# Mutations in a minibinder against a Sporosarcina DUF5085 protein

The target was a DUF5085 domain-containing protein from Sporosarcina.

Target sequence: MEIDIRSLQFDNCLRYETRQKKEDWLIPFNKLEDFIVSQDIYKDGPIFFSVNSNQEDDYTYYLPINAPVQLPEETEFSFQDSFKLEKALFLRQAVGVMDVNVAVQKLKDYAEFNEIELEDTYFFVVHELYNDYIIDLFCPILEAGGKE

Starting binder sequence: NAIESRAKLLAILKEMVDNSEIAQRHVKLEGAAQLIQYNIRKGLEKGMTEKKYNKAAKKYDKVMKKMEELRKEFPKLYGRADKAYEQYQKDLQ

In silico complex, binder last:
């Protein structure tokens, strides 16, 4: 039971949009973590990021925090009071066990076989434990009843 | 070898993340600990008073006690992870 349907929800997210190479995916983590420390706030959930399959260099990072924050003017961060995916395909993987591209393709193949329409944005939830990473891949399902 | 020991560790970490209570509690406690450690480091650089240091140290001890409580609630998983991590670190040397 590797692929499943799940929701994803967080409150009080710092948000950071950037253009970068795929191999640099960990670099923004330091930026976000340094910022929250400077603001005397702390993590309330794992960092996660999204990539749009049509714009593969465009990354959006989210860091759940313990409370709303007022941001300095001209900061590179924004604040989002809630984040929610109601319904998404889900696949859990370990970094270095399965290629991210293979994981994405598994979700696409599963969706095609089951006649599920997916949005074009993929979310990666990063769990850091014992100096290593477990990554949860989510792809939102297009509402079948969402027509006009 | 290090490849095999890392694979064993990663399998156990997957089990931990599968338990959403562990994942949620662990990340919150680590975040709190990291913030307190940073504040102590910055305070020491600026001549932090003994009173401020002791207050921060007490907060850190409370967080670490809660982490110990989490470990005691899931002793088999944390025990296996600790062993696998130690073996992996050994194999890296």

All structures and binding outcomes described here were predicted by computation, and none was measured.

## 1. Y38W

With Y38W, in the binder's second helix, computed binding was essentially unchanged. The tyrosine had rested against target V37, whereas tryptophan only grazed target D34. The larger ring apparently offered no net advantage, and the starting design remained the running best.

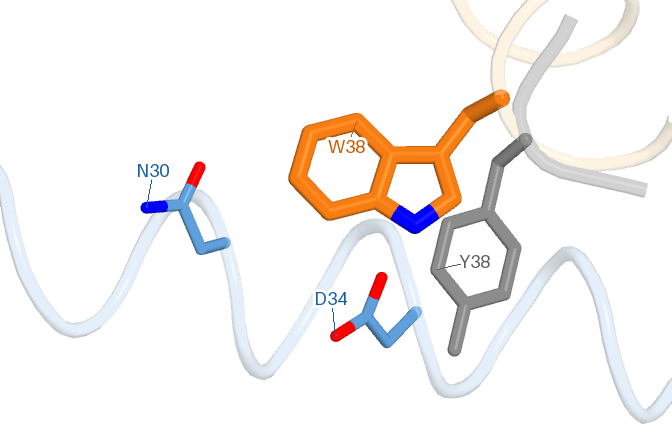
Y38W near target N30 and D34, with the old binder overlaid on the new pose, the old side chain gray, the new one orange and target residues blue. These views use one predicted model apiece and draw its polar contacts as dashes; the text follows the consensus of the predictions, so the two can differ.

## 2. A32Q

Computed binding went up with A32Q, also in helix 2. Alanine had hardly reached Y42, in a target loop, but glutamine lay against it and formed a hydrogen bond. Binder Y38 also gained contact with target S38. The longer side chain probably filled unused space beside Y42, and this candidate became the running best.

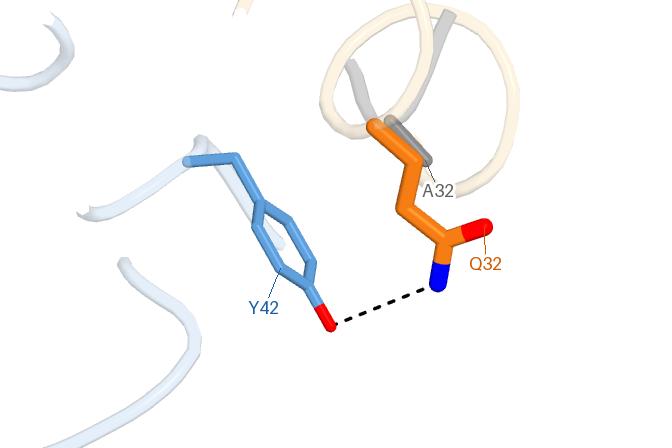
A32Q beside target Y42.

## 3. D82L

D82L, in helix 4, sent computed binding sharply down. The aspartate had touched and hydrogen-bonded to Y130, in another target loop. Leucine's side chain cannot make that bond, which may explain the loss, although the complex was modelled too uncertainly to assign new contacts. D82 was retained.

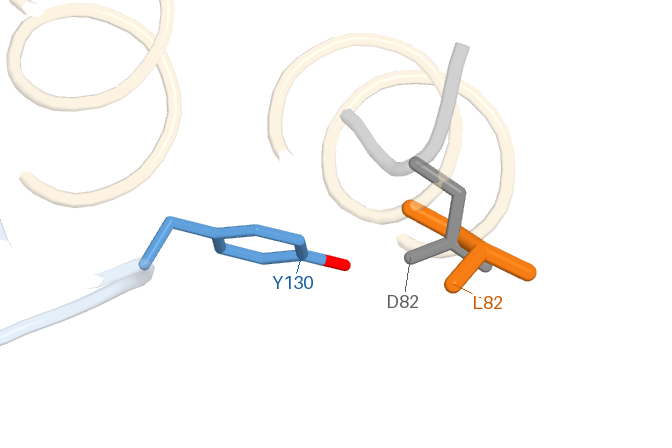
D82L near target Y130, with the variant overlaid on the earlier design's pose.

## 4. K14H

The helix 1 mutation K14H left computed binding about level. Lysine had lain across target R92, A94 and I134, while histidine touched only R92 and hydrogen-bonded to it. The new bond may have offset the narrower contact. The running best did not change.

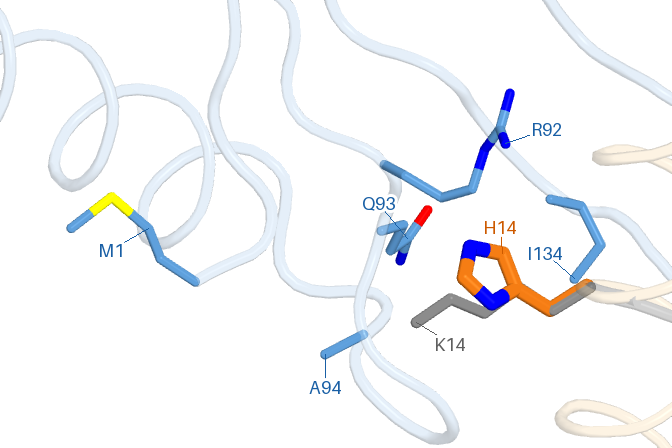
K14H with target R92, A94 and I134.

## 5. Y85E

Computed binding went down steeply with Y85E, in helix 4. Tyrosine had leaned on target Y130 and hydrogen-bonded to target N131; glutamate kept only the Y130 contact. Binder D82 also lost its packing against Y130, and binder Y38 drew away from target S38. This loop seemed to suit a hydroxyl-bearing ring better than a flexible acid, and Y85 stayed.

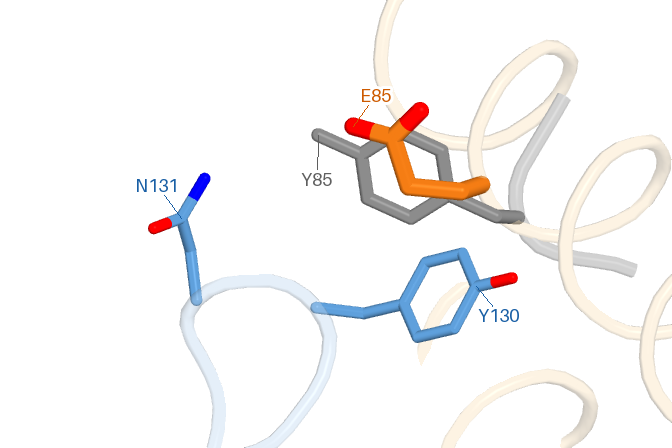
Y85E beside target Y130 and N131.

## 6. L10R

L10R, in helix 1, made little difference to computed binding. Leucine had contacted target A94 and D132. Arginine lay along target V95, D132 and I134, formed a salt bridge with D132 and hydrogen-bonded to the backbone of target A94 and Y133. The cost of stripping water from a charged group may have cancelled these gains. Leucine was kept.

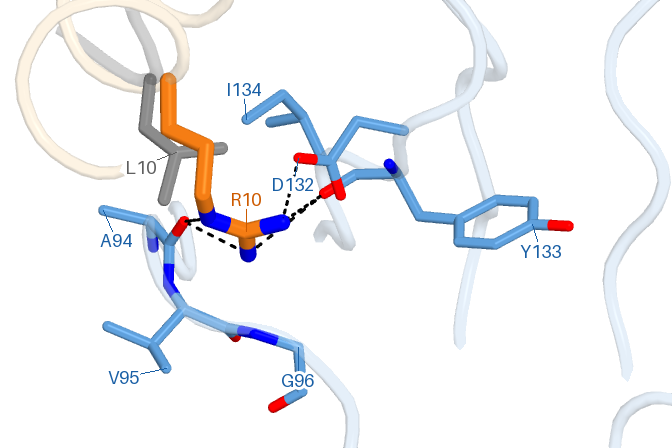
L10R among target A94, V95, D132, Y133 and I134.

## 7. G31I and R71Y

When G31I in helix 2 was combined with R71Y in helix 3, computed binding went far down. Glycine had skimmed target Y42 and K43, and isoleucine pressed against K43. Position 71 exchanged a marginal contact with target Y130 for no consistent contact. Binder Q32 lost its hydrogen bond to Y42, and binder V27 and Y38 parted from target G45 and S38, respectively. Added bulk at 31 may have displaced helix 2, but the mutations were not tested separately. Neither was kept.

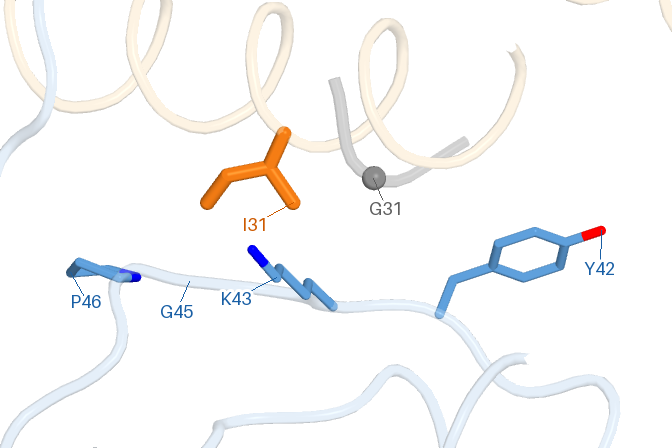
G31I near target Y42, K43, G45 and P46.

## 8. L35A

Computed binding held roughly steady with L35A, in helix 2. Leucine had spanned target V37, D40 and Y42, whereas alanine reached only Y42. The V37 and D40 contacts therefore appeared to contribute little, though nothing was gained by removing them, and L35 remained in the running best.

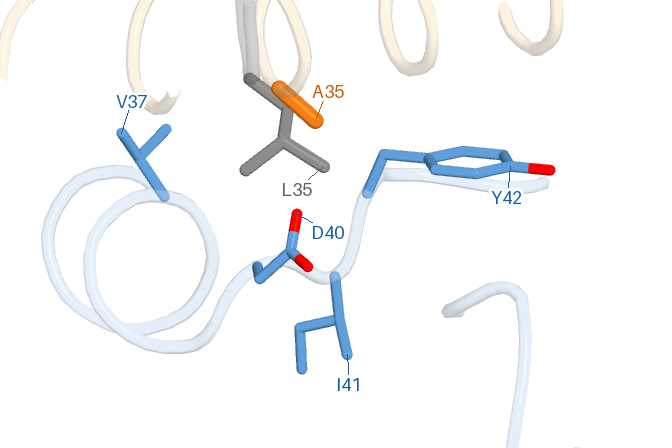
L35A with target V37, D40 and Y42.

## 9. K14A

With K14A, computed binding went up. Lysine's contacts with target R92, A94 and I134 gave way to a hydrogen bond from the binder's backbone to R92. Removing a long, positive side chain beside an arginine may have eased crowding or repulsion. Histidine had also bonded to R92, without benefit, so a hydrogen bond alone seemed an insufficient explanation. This candidate became the running best, carrying A32Q and K14A.

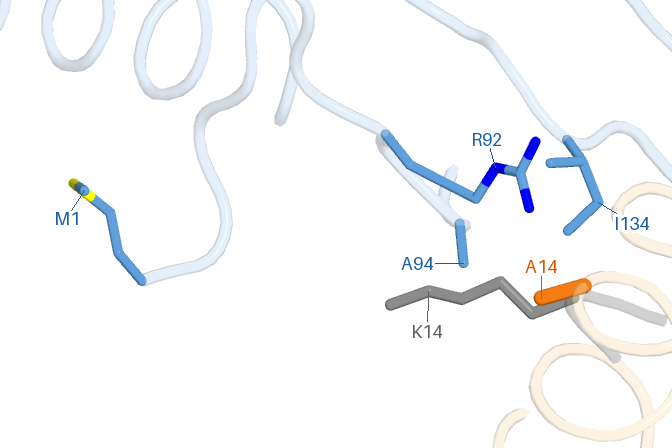
K14A with target R92, A94 and I134.

## 10. N1S and Q32L

Together, N1S and Q32L left computed binding much as it was. Neither residue at the binder's N terminus engaged the target consistently. Leucine at 32 still lay against target Y42 but could not hydrogen-bond to it, and binder K28 lost contact with target D44. This suggested that covering Y42 mattered more than bonding to it. The pair was not adopted.

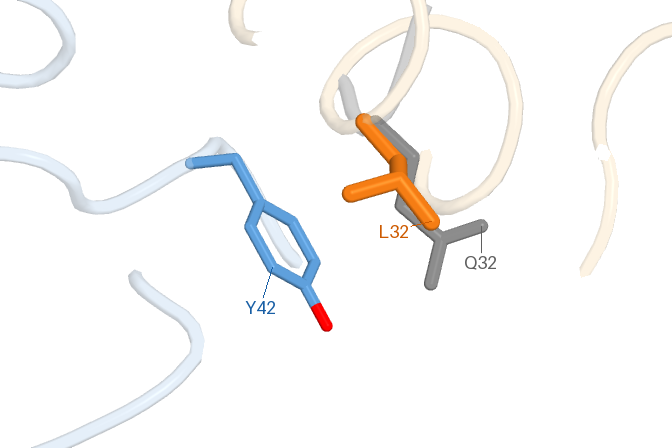
Q32L beside target Y42.

## 11. H26Y and R71V

Pairing H26Y in helix 2 with R71V in helix 3 drove computed binding down heavily. Histidine had rested on target L129, and arginine had only brushed target Y130. No reliable arrangement emerged for the mutant complex, so contacts could not explain the drop or assign it to either mutation. Both were discarded.

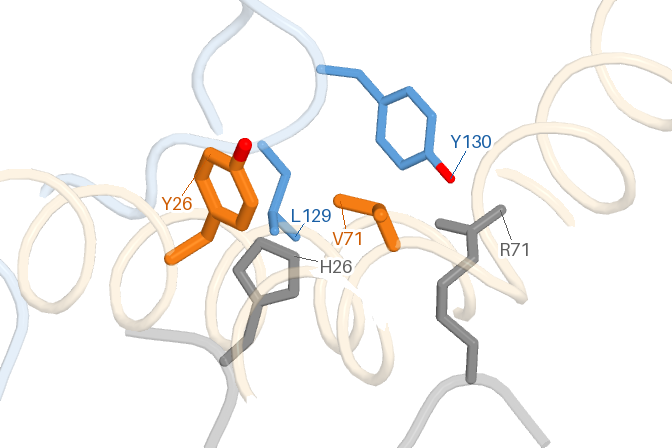
H26Y and R71V near target L129 and Y130, with the variant overlaid on the earlier design's pose.

## 12. D18E and Q34A

Computed binding went up when D18E in helix 1 was joined by Q34A in helix 2. Aspartate had formed a salt bridge with target R92; glutamate, one methylene longer, paired with both R92 and target R6. Glutamine at 34 had been at the fringe of target V37 and K43, and alanine just grazed V37. Binder A14 lost its backbone bond to R92, and binder K28 its contact with target D44. The extra charge pairing was a plausible cause, but it was not isolated from Q34A. Both mutations entered the running best.

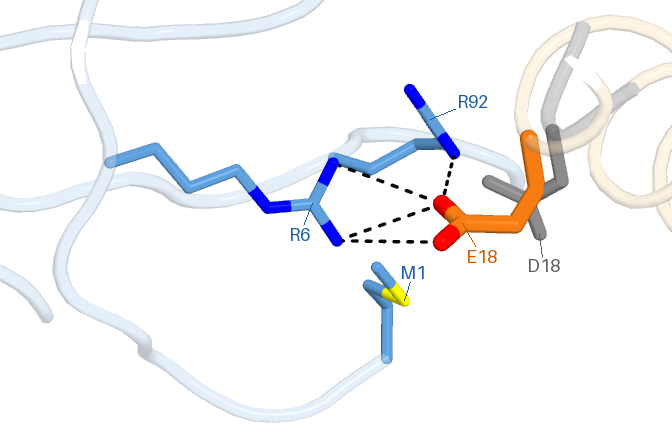
D18E with target R6 and R92.

## 13. N39Q

N39Q, in helix 2, had no appreciable effect on computed binding. Asparagine had fallen almost short of target D40, while the longer glutamine hydrogen-bonded to it. Such a bond may do little more than replace bonds to water. The mutation was not carried forward.

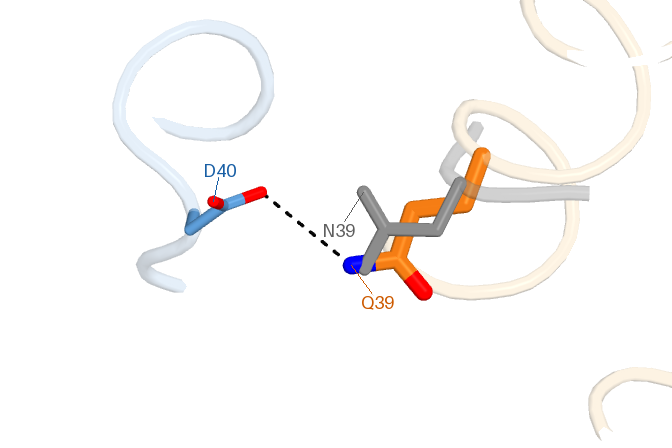
N39Q beside target D40.

## 14. L10W and L35F

The double mutation L10W and L35F brought computed binding down substantially. In the running best, binder L10 touched target A94, V95, D132 and I134; tryptophan lost V95 but hydrogen-bonded to D132. Phenylalanine at 35 kept leucine's partners, target V37, D40 and Y42. Elsewhere, binder K28 separated from target Y42, and binder Y38 from target S38. Either ring might have been too bulky for close seating, and both leucines were retained.

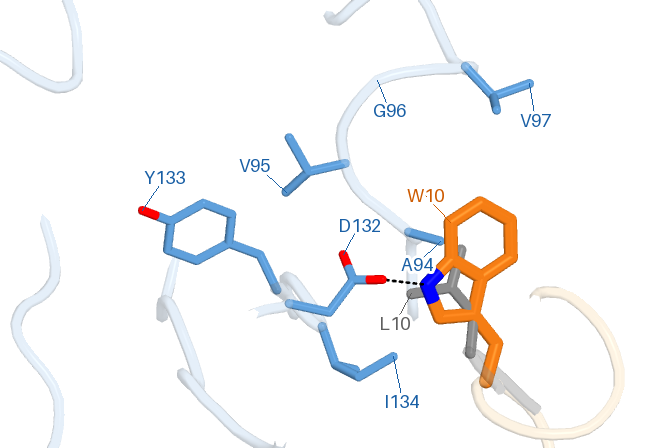
L10W among target A94, V95, D132 and I134.

## 15. L9F and L35I

Computed binding went down markedly with L9F and L35I. Phenylalanine in helix 1 settled against target Y130, which leucine had scarcely reached, while binder Y85 lost its hydrogen bond to target N131. Isoleucine at 35 kept target V37 but lost D40 and Y42. Since alanine had been tolerated there, reduced contact alone seemed an unlikely cause; isoleucine's branching or a disturbance near Y130 could have contributed. The running best stood.

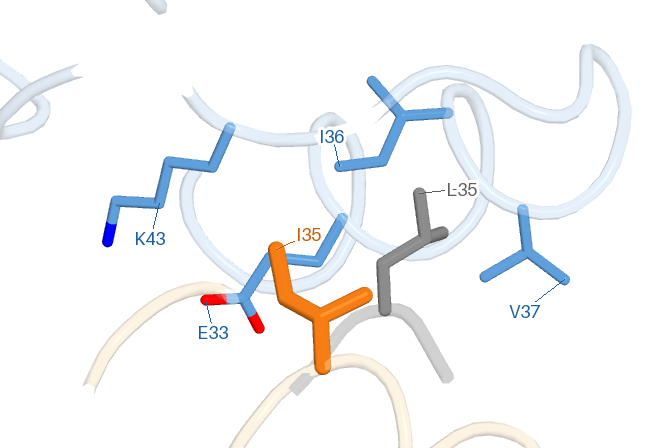
L35I near target I36, V37 and K43, with the old binder overlaid on the new pose.

## 16. L10I and K28Y

With L10I and K28Y, computed binding went down by a wide margin. Isoleucine at 10 held target A94 but lost V95, D132 and I134. Tyrosine at 28, in helix 2, gave up lysine's contact with target Y42 and only skirted K43 and D44. Binder R6 gained a hydrogen bond to the backbone of target V95, but binder Q32 lost its bond to Y42, and binder L35 and Y38 left target D40 and S38, respectively. Both helices seemed less well seated, with neither mutation singled out, and the pair was dropped.

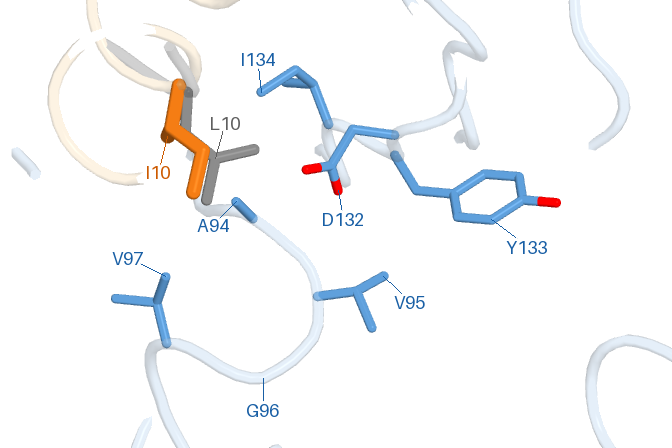
L10I among target A94, V95, D132 and I134.

## 17. R6H and A14L

R6H and A14L, both in helix 1, sent computed binding far down. Binder R6 had formed a salt bridge with target D132, which histidine replaced with packing and a hydrogen bond. Leucine at 14 pressed against target R92, A94 and I134, all barely within alanine's reach. Binder E18 gained packing against R92 but lost its salt bridge to target R6, while binder L10 and K28 lost target I134 and Y42, respectively. Weaker charge pairing, renewed bulk at 14 or both may have been responsible. Neither mutation was kept.

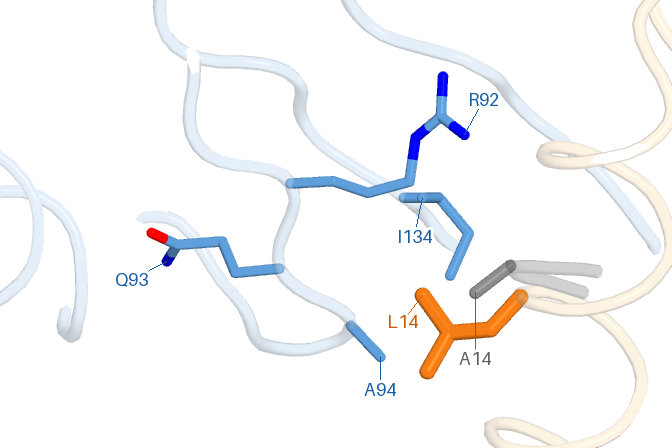
A14L with target R92, A94 and I134.

## The final design and the target's preferences

Candidate 12 was the best overall, carrying K14A, D18E, A32Q and Q34A. Its computed binding was far above that of the starting design, and its interface was modelled with confidence.

Final binder sequence: NAIESRAKLLAILAEMVENSEIAQRHVKLEGQAALIQYNIRKGLEKGMTEKKYNKAAKKYDKVMKKMEELRKEFPKLYGRADKAYEQYQKDLQ

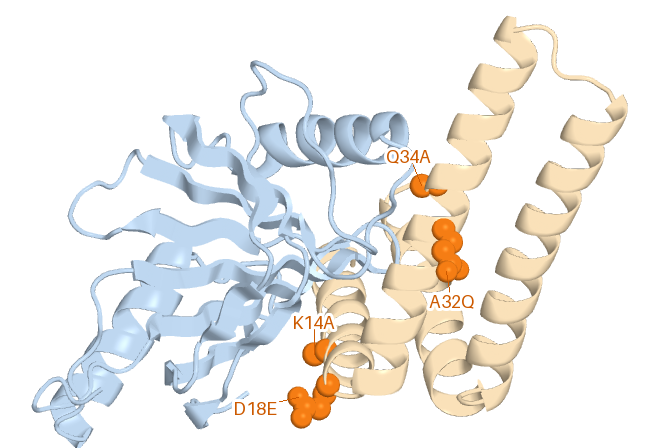
The final complex, with the target pale blue, the binder pale orange and side chains that differ from the start as orange spheres.

The clearest predicted preference lay at target Y130 and N131. The predictions favored a hydrogen-bonding aspartate at binder position 82 and tyrosine at 85, since replacing either alone was very costly. Binder L13, M16 and A81 also surrounded Y130, and V17 lay against target R92, H127 and I134, although these positions were never varied.

Along helix 1, the predictions favored a small residue at 14 and a well-fitting leucine at 10, where arginine was also tolerated. The final design placed complementary charges on either side, with binder R6 facing target D132 and binder E18 facing target R6 and R92; the support for E18 came only together with Q34A. On helix 2, the predictions favored a side chain at 32 long enough to cover target Y42, either glutamine or leucine, while position 35 accepted leucine or alanine.

The predictions argued chiefly against removing the hydrogen-bonding groups at 82 and 85. Aromatic or β-branched replacements at 9, 10, 26, 28, 31, 35 and 71 also fared poorly, but only in pairs, which left individual blame uncertain. Extra hydrogen bonds from side chains at 10, 14 and 39 brought no predicted gain by themselves.